# Redesigning a minibinder against a Leptospira YCII-related protein

The target was a YCII-related domain-containing protein from Leptospira.

Target sequence: MMKKYLFLSVGFEKPTQEIMQAWGKWFSSIKDRLADSGGHFAIGREVTRKGTIQLPLDLNSITGYIIVNAENMDQAEEIARNCPIITSLKIFEIMSAKG

Starting binder sequence: NKEFNKLKKEAKKAIKEIDKIFEKLEKGGLSKEEEEELIFKFFDHHFDLLRLFHQMVKVMDGSEEDKKIFDEIDKDVEKAQRYSKVVTEILINQ

Predicted structure:
Amino acid sequence: MMKKYLFLSVGFEKPTQEIMQAWGKWFSSIKDRLADSGGHFAIGREVTRKGTIQLPLDLNSITGYIIVNAENMDQAEEIARNCPIITSLKIFEIMSAKG
Amino acid sequence: NKEFNKLKKEAKKAIKEIDKIFEKLEKGGLSKEEEEELIFKFFDHHFDLLRLFHQMVKVMDGSEEDKKIFDEIDKDVEKAQRYSKVVTEILINQ
């Protein structure tokens, strides 16, 4: 049974043409698993009890997302390992409520 | 706000390039090599736009003029995000 996994990209850096081509091949290899082809973030805020913080856009920032269908976390991790990432990917299982 | 207006001009330039590239990709009739180059240039400008938009937020002074300009650019960034999903689909299906 397929589950949804949120992939969060870390780091804001322009891809080279070589990396873009590798990214294209990776996306193509997983196209049947894409629940959401994702997007990039430019503006973010963190709301806390002490106030609101404007989030940075740097090498330590969460900068984008995609959503991938996979059987389990091990499979999601294998998919992520093949991604031509610059810094890292954070992977979270999206837990669905039973309806 | 002098710095904000400079960033606006740079953002509008990136938006103009994104529009031109998207129009070419949408029209079709491109060789594989032409398509690959345009996809790369699209994302190159898209990343510039995201950086510029982030910088605009950091330097805005809260005036009505800056807010109006921000709202205009925000709509353009939203459009570019919609374009990026289409361009990603083109990349996936090469």

All structures and binding outcomes here are predictions from computed models, not measurements.

## Candidate 1: D48W and Q81T

D48, on the binder's second helix, formed a salt bridge with target K14, while Q81, on the third, only grazed target G39 and H40. Replacing them with tryptophan and threonine had a strongly negative predicted effect, so the starting design was kept.

W48 found no stable partner, T81 brushed target H40, and packing shifted elsewhere. A bulky ring may have been a poor substitute for a charge pair, but its effect could not be separated from that of Q81T.

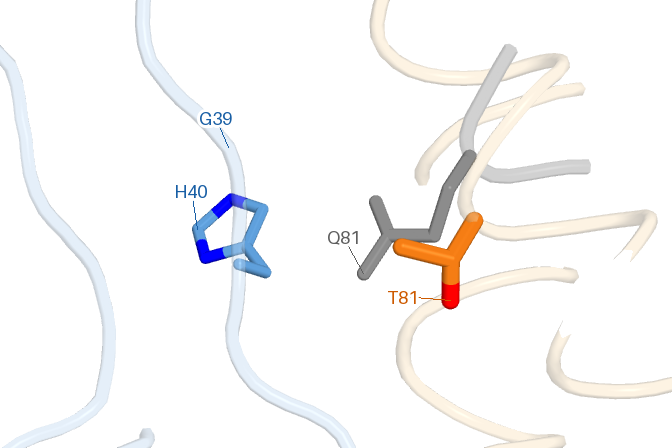
Q81T beside target G39 and H40, with the old side chain in gray, the new one in orange and target residues in blue. These views use one predicted model apiece and draw its polar contacts as dashes; only those that persist from model to model count as bonds in the text.

## Candidate 2: K85Y and L91H

On helix 3, binder K85 made a salt bridge with target D36 and a hydrogen bond to the backbone of G38, and binder L91 rested on target G24. The predicted effect was neutral, and neither replacement was adopted.

Y85 only skimmed the loop that lysine had held, whereas H91 reached target M20 as well as G24. A gain at one position may have offset a loss at the other.

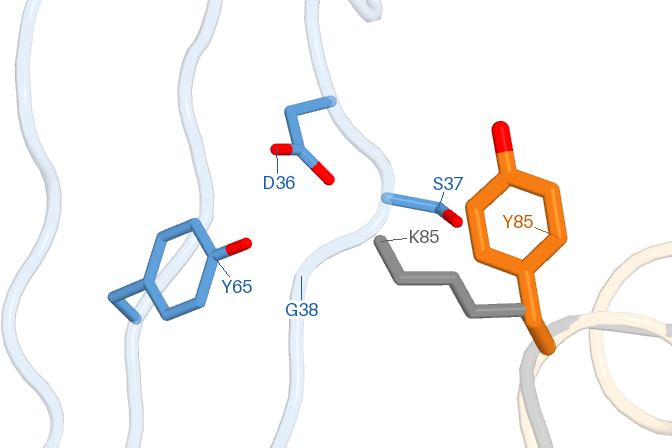
K85Y with target D36, S37, G38 and Y65.

## Candidate 3: V57L and L91M

Binder V57, on helix 2, lay against target I43, and binder L91 against G24 in a target helix. With leucine and methionine in their places, the predicted effect was positive, and this became the best design so far.

Both kept the old contacts, with L57 adding target Q54 and M91 adding target M20 and F27. Glycine leaves a shallow hollow on a helix, and flexible methionine plausibly lay across it to reach the hydrophobic residues on either side. Neither replacement was tried alone.

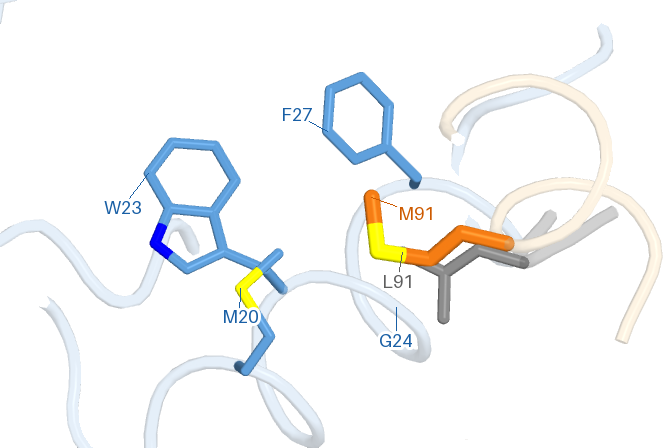
L91M with target M20, W23, G24 and F27.

## Candidate 4: F40E and L50M

On helix 2, F40 covered target T16, Q17 and M20, and L50 met target F12 and A42. The pair was rejected after a large negative predicted effect.

E40 hydrogen-bonded to target Q17 and Q21 but left T16, and binder M91 lost target M20. M50 kept leucine's partners. One possible reading is that hydrogen bonds, which compete with water, did not repay the loss of an aromatic surface.

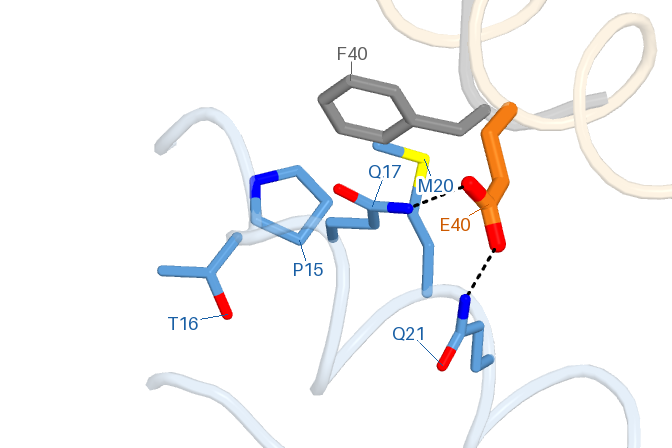
F40E with target P15, T16, Q17, M20 and Q21.

## Candidate 5: F40Y and F47Y

Each replacement added a hydroxyl to a helix 2 ring: F40, over target T16, Q17 and M20, and F47, against the target's F12–P15 loop and H40. The predicted effect was negligible, leaving the best design so far unchanged.

Both tyrosines preserved the packing, and Y47 gained a hydrogen bond to target H40. There seemed to be room for the hydroxyls but little reward for them.

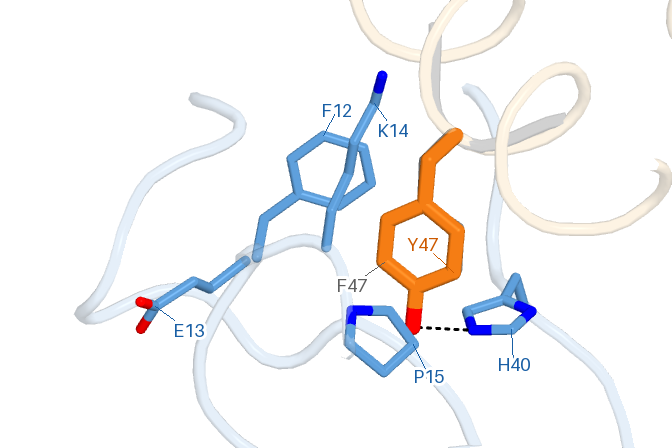
F47Y with target F12, E13, K14, P15 and H40.

## Candidate 6: F47T and D48K

Threonine replaced the F47 ring that spanned target F12–P15 and H40, and lysine reversed the charge of D48, a partner of target K14. The predicted effect came out neutral, and the candidate was set aside.

T47 retained only target F12 and P15, and K48 had no lasting contact. New packing by binder H54 on target A42 and binder M91 on target W23 may have compensated. Losing the D48 salt bridge was therefore unlikely to explain candidate 1 by itself.

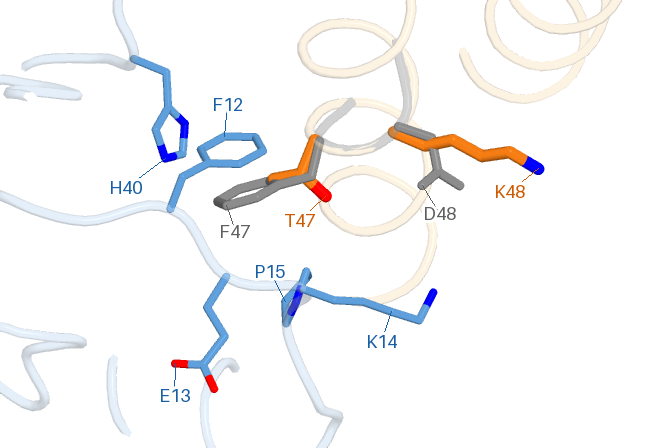
F47T and D48K with the target's F12–P15 loop and H40.

## Candidate 7: D44Q and L50I

D44, on helix 2, also formed a salt bridge with target K14, while L50 touched target F12 and A42. These replacements had no appreciable predicted effect and were dropped.

Q44 leaned on target K14 without a charge pair. I50 kept only target F12, while binder H54 picked up packing on target A42. The D44 salt bridge appeared dispensable, perhaps because binder D48 still paired with the same lysine.

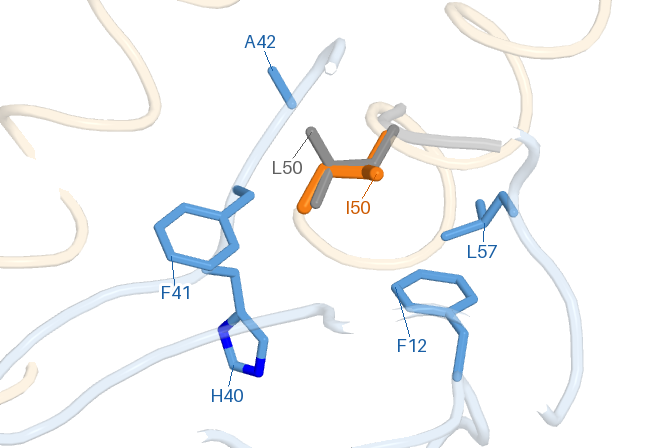
L50I with target F12, H40, F41, A42 and L57.

## Candidate 8: E36D and F47Y

E36, on helix 2, grazed target Q21, and F47 lay along target F12–P15 and H40. Shortening the acid and adding the hydroxyl was neutral in predicted effect, so neither was kept.

Binder D36 remained peripheral, and Y47 again bonded to target H40. Binder H54 moved its hydrogen bond from the backbone of target A42 to that of L55, suggesting that its exact partner mattered little.

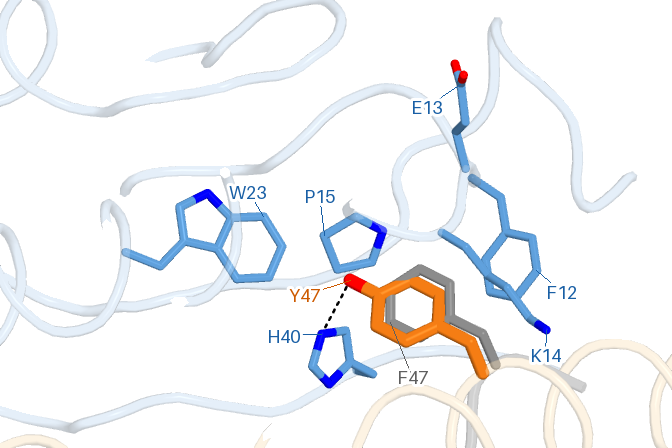
F47Y with target F12–P15, W23 and H40.

## Candidate 9: E36R and L57S

Binder E36, at the edge of target Q21, became positively charged, and binder L57, against target I43 and Q54, became small and polar. The best design so far stood, as the predicted effect was neutral.

R36 and S57 made only glancing contact with those partners, and binder M91 lost target F27. The contacts did not explain why giving up this packing cost so little.

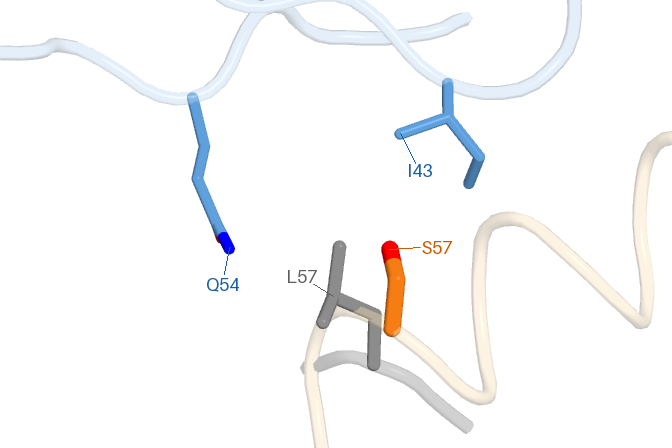
Binder L57S with target I43 and Q54.

## Candidate 10: F40Y and L57K

Binder F40 covered target T16, Q17 and M20, and binder L57 met target I43 and Q54. Tyrosine and lysine brought essentially no predicted effect and were not retained.

Y40 kept the ring's contacts. K57 still rested on target I43, probably through its hydrocarbon stem, although its charge sat near the similarly charged target R45. Binder position 57 looked permissive.

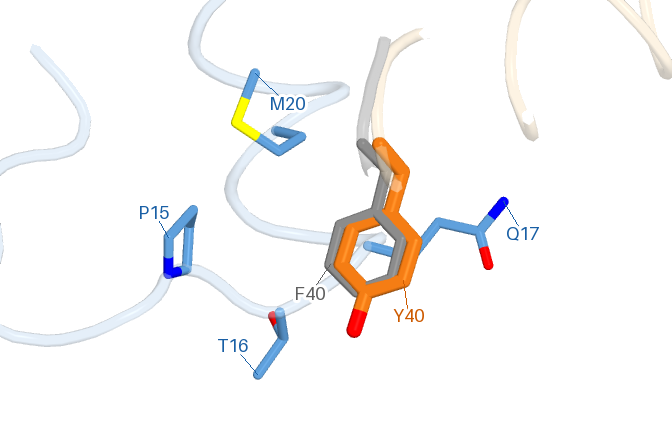
F40Y with target P15, T16, Q17 and M20.

## Candidate 11: F43L and L50Q

On helix 2, F43 pressed against target M20, and L50 against target F12 and A42. Here the predicted effect was negative, and the pair was discarded.

L43 still met target M20, and Q50 added target H40. Elsewhere, binder F40, F47 and M91 lost target T16, H40 and M20, respectively. A smaller side chain at 43, a polar amide on a hydrophobic patch at 50, or both may have loosened the fit.

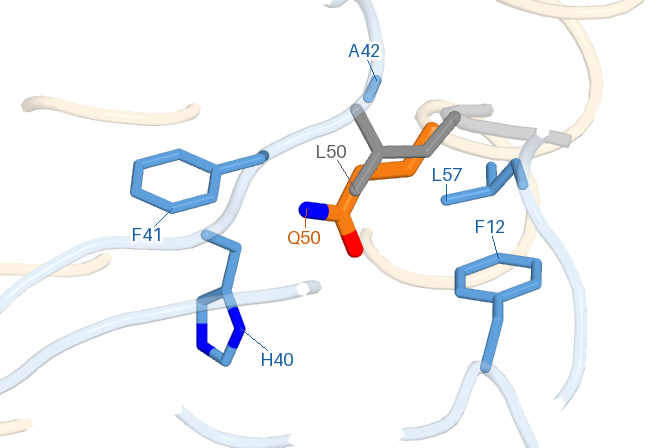
L50Q with target F12, H40, F41, A42 and L57.

## Candidate 12: H54M and K85L

Binder H54, on helix 2, hydrogen-bonded to the backbone of target A42 and touched target I43 and L57. Binder K85 held target D36 and G38. Making both hydrophobic produced a strongly negative predicted effect, and neither change survived.

M54 packed against target I43, P56 and L57 without a hydrogen bond, while L85 only brushed target G38 and G39. Binder F47 and R51 also lost contacts. Hydrophobic packing apparently could not stand in for polar chemistry at one or both sites.

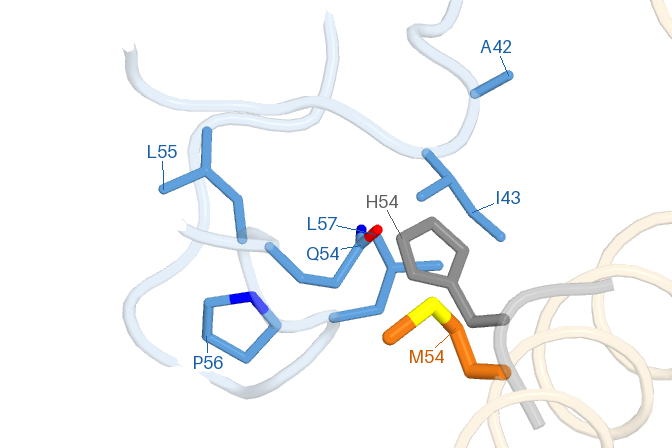
H54M with target A42, I43 and Q54–L57.

## Candidate 13: K85H and N93D

Binder K85 paired with target D36 and the G38 backbone, and N93, near the end of helix 3, lightly touched target K31. The predicted effect of replacing them was negative, so the best design so far remained.

D93 gained a salt bridge with target K31, but H85 kept only a faint contact with target G38. Histidine, shorter than lysine and usually uncharged, probably gave up more than the new bridge returned.

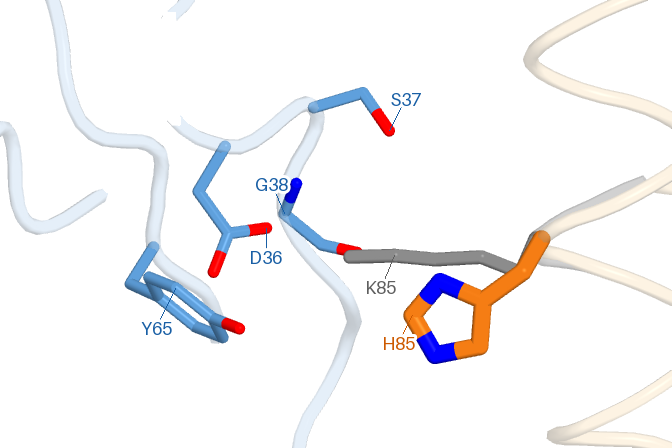
K85H with target D36, S37, G38 and Y65.

## Candidate 14: H54K and M91H

Binder H54 sat among target A42, I43 and L57, and binder M91 spanned target M20, G24 and F27. A large negative predicted effect ruled out this combination.

K54 bonded to the backbone of target L55 and packed against target P56 and L57, leaving A42 and I43. H91 bonded to the backbone of target M20 but lost F27. Histidine at 91 had been tolerated in candidate 2, and both candidates replacing H54 fared badly, which pointed toward position 54 without isolating it.

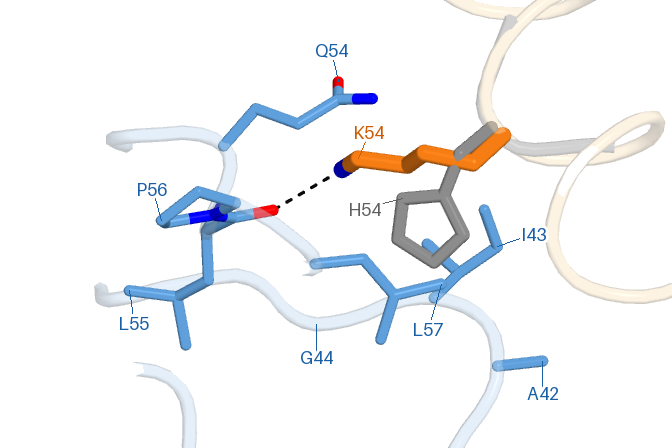
H54K with target A42–G44 and Q54–L57.

## Candidate 15: E37A and N93K

Binder E37, on helix 2, just reached target Q17, as binder N93 did target K31. Their replacements were neutral in predicted effect and went no further.

A37 stayed marginal, and K93 made no persistent contact. Both positions were probably too peripheral for these charge changes to matter.

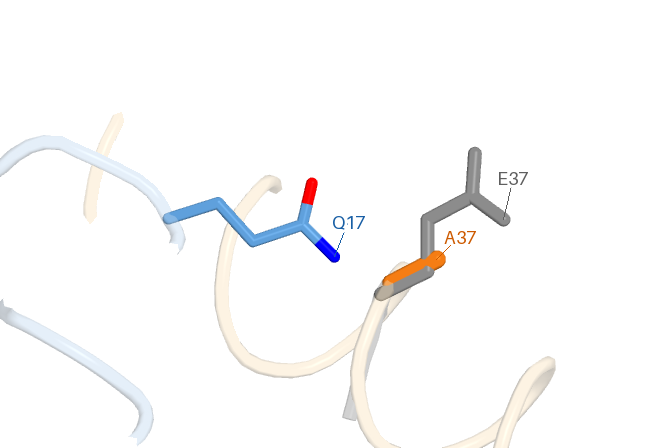
E37A with target Q17.

## Candidate 16: F47Y and R51L

A turn apart on helix 2, F47 contacted target F12–P15 and H40, and R51 leaned on target F12. Little predicted effect followed from the replacements, and they were not adopted.

Y47 again bonded to target H40 and L51 kept target F12, though binder M91 lost target M20. Arginine had probably contributed through its hydrocarbon portion, which leucine could mimic.

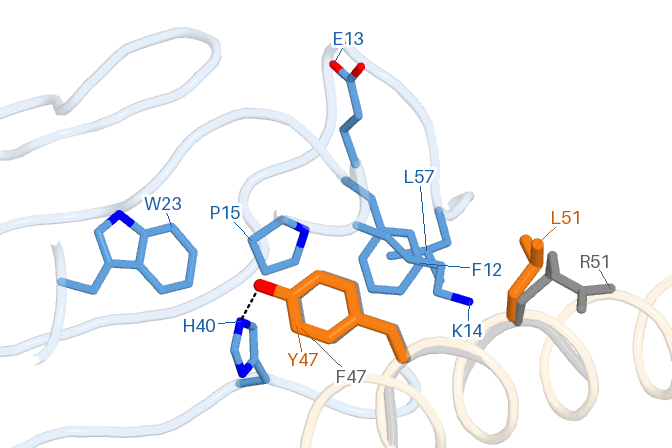
F47Y and R51L with target F12–P15, W23, H40 and L57.

## Candidate 17: K85N and T88L

On helix 3, K85 engaged target D36 and G38, while T88 skimmed target F27 and S37. The predicted effect proved negative, and both original residues stayed.

L88 packed against target F27 and S37, but N85 lost the salt bridge and backbone hydrogen bond. As in candidate 13, a nearby gain seemed insufficient to cover the loss of lysine's reach and charge.

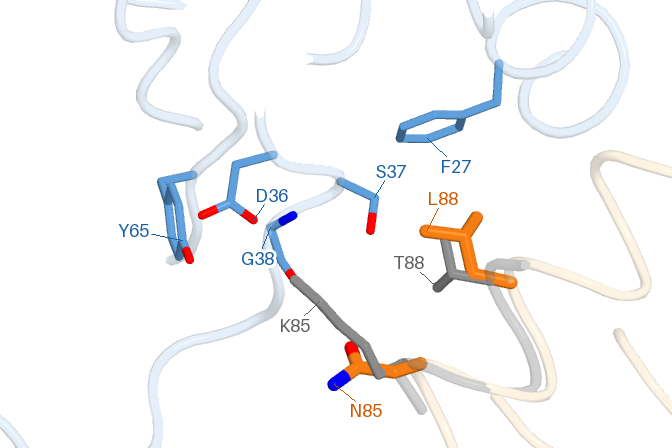
K85N and T88L with target F27, D36, S37, G38 and Y65.

## Candidate 18: D44S and F53Q

On helix 2, D44 paired with target K14, and F53 rested on target I43. Serine and glutamine together had a positive predicted effect and were carried forward.

S44 only brushed target K14 and P15, and Q53 kept target I43. Binder F47 lost target H40, and binder H54 lost its hydrogen bond to target A42. These contacts did not explain the gain, and neither replacement could be credited alone.

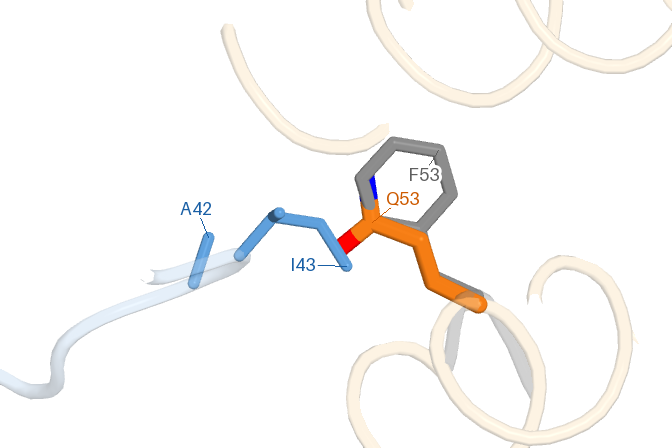
F53Q with target A42 and I43.

## The final design

Candidate 18 was the best overall, carrying D44S, F53Q, V57L and L91M. Their combined predicted effect relative to the start was strongly positive, and the interface was modeled with confidence.

Final binder sequence: NKEFNKLKKEAKKAIKEIDKIFEKLEKGGLSKEEEEELIFKFFSHHFDLLRLQHQMLKVMDGSEEDKKIFDEIDKDVEKAQRYSKVVTEIMINQ

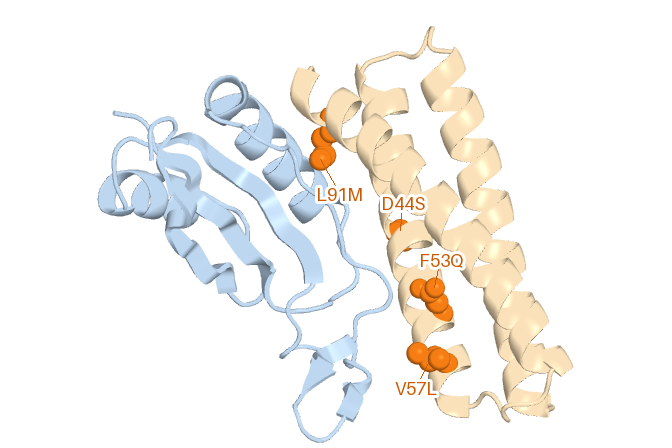
The final complex, with the target in pale blue, the binder in pale orange and side chains that differ from the start as orange spheres.

## What this target wants from a binder

Because replacements came in pairs, preferences at single positions are inferences. On binder helix 2, the predictions favored aromatic rings at 40 and 43 near target M20, a hydrophobic residue such as leucine at 50 against target F12, and histidine at 54 beside target A42, I43 and L57. Serine at 44 and glutamine at 53 were favored together.

On helix 3, they favored lysine at 85, long and charged enough to engage the target's D36–G38 loop. Methionine at 91, which arrived with leucine at 57, covered target M20, G24 and F27. Binder I92, never varied, extended that surface to target K31 and L34.

Binder positions 36, 37, 47, 51 and 57 tolerated the changes tried. The predictions disfavored combinations that replaced H54 or introduced glutamate at 40, tryptophan at 48 with threonine at 81, or leucine at 43 with glutamine at 50, along with most that removed K85. They generally favored preserving these existing contacts over trading them for new hydrogen bonds or salt bridges.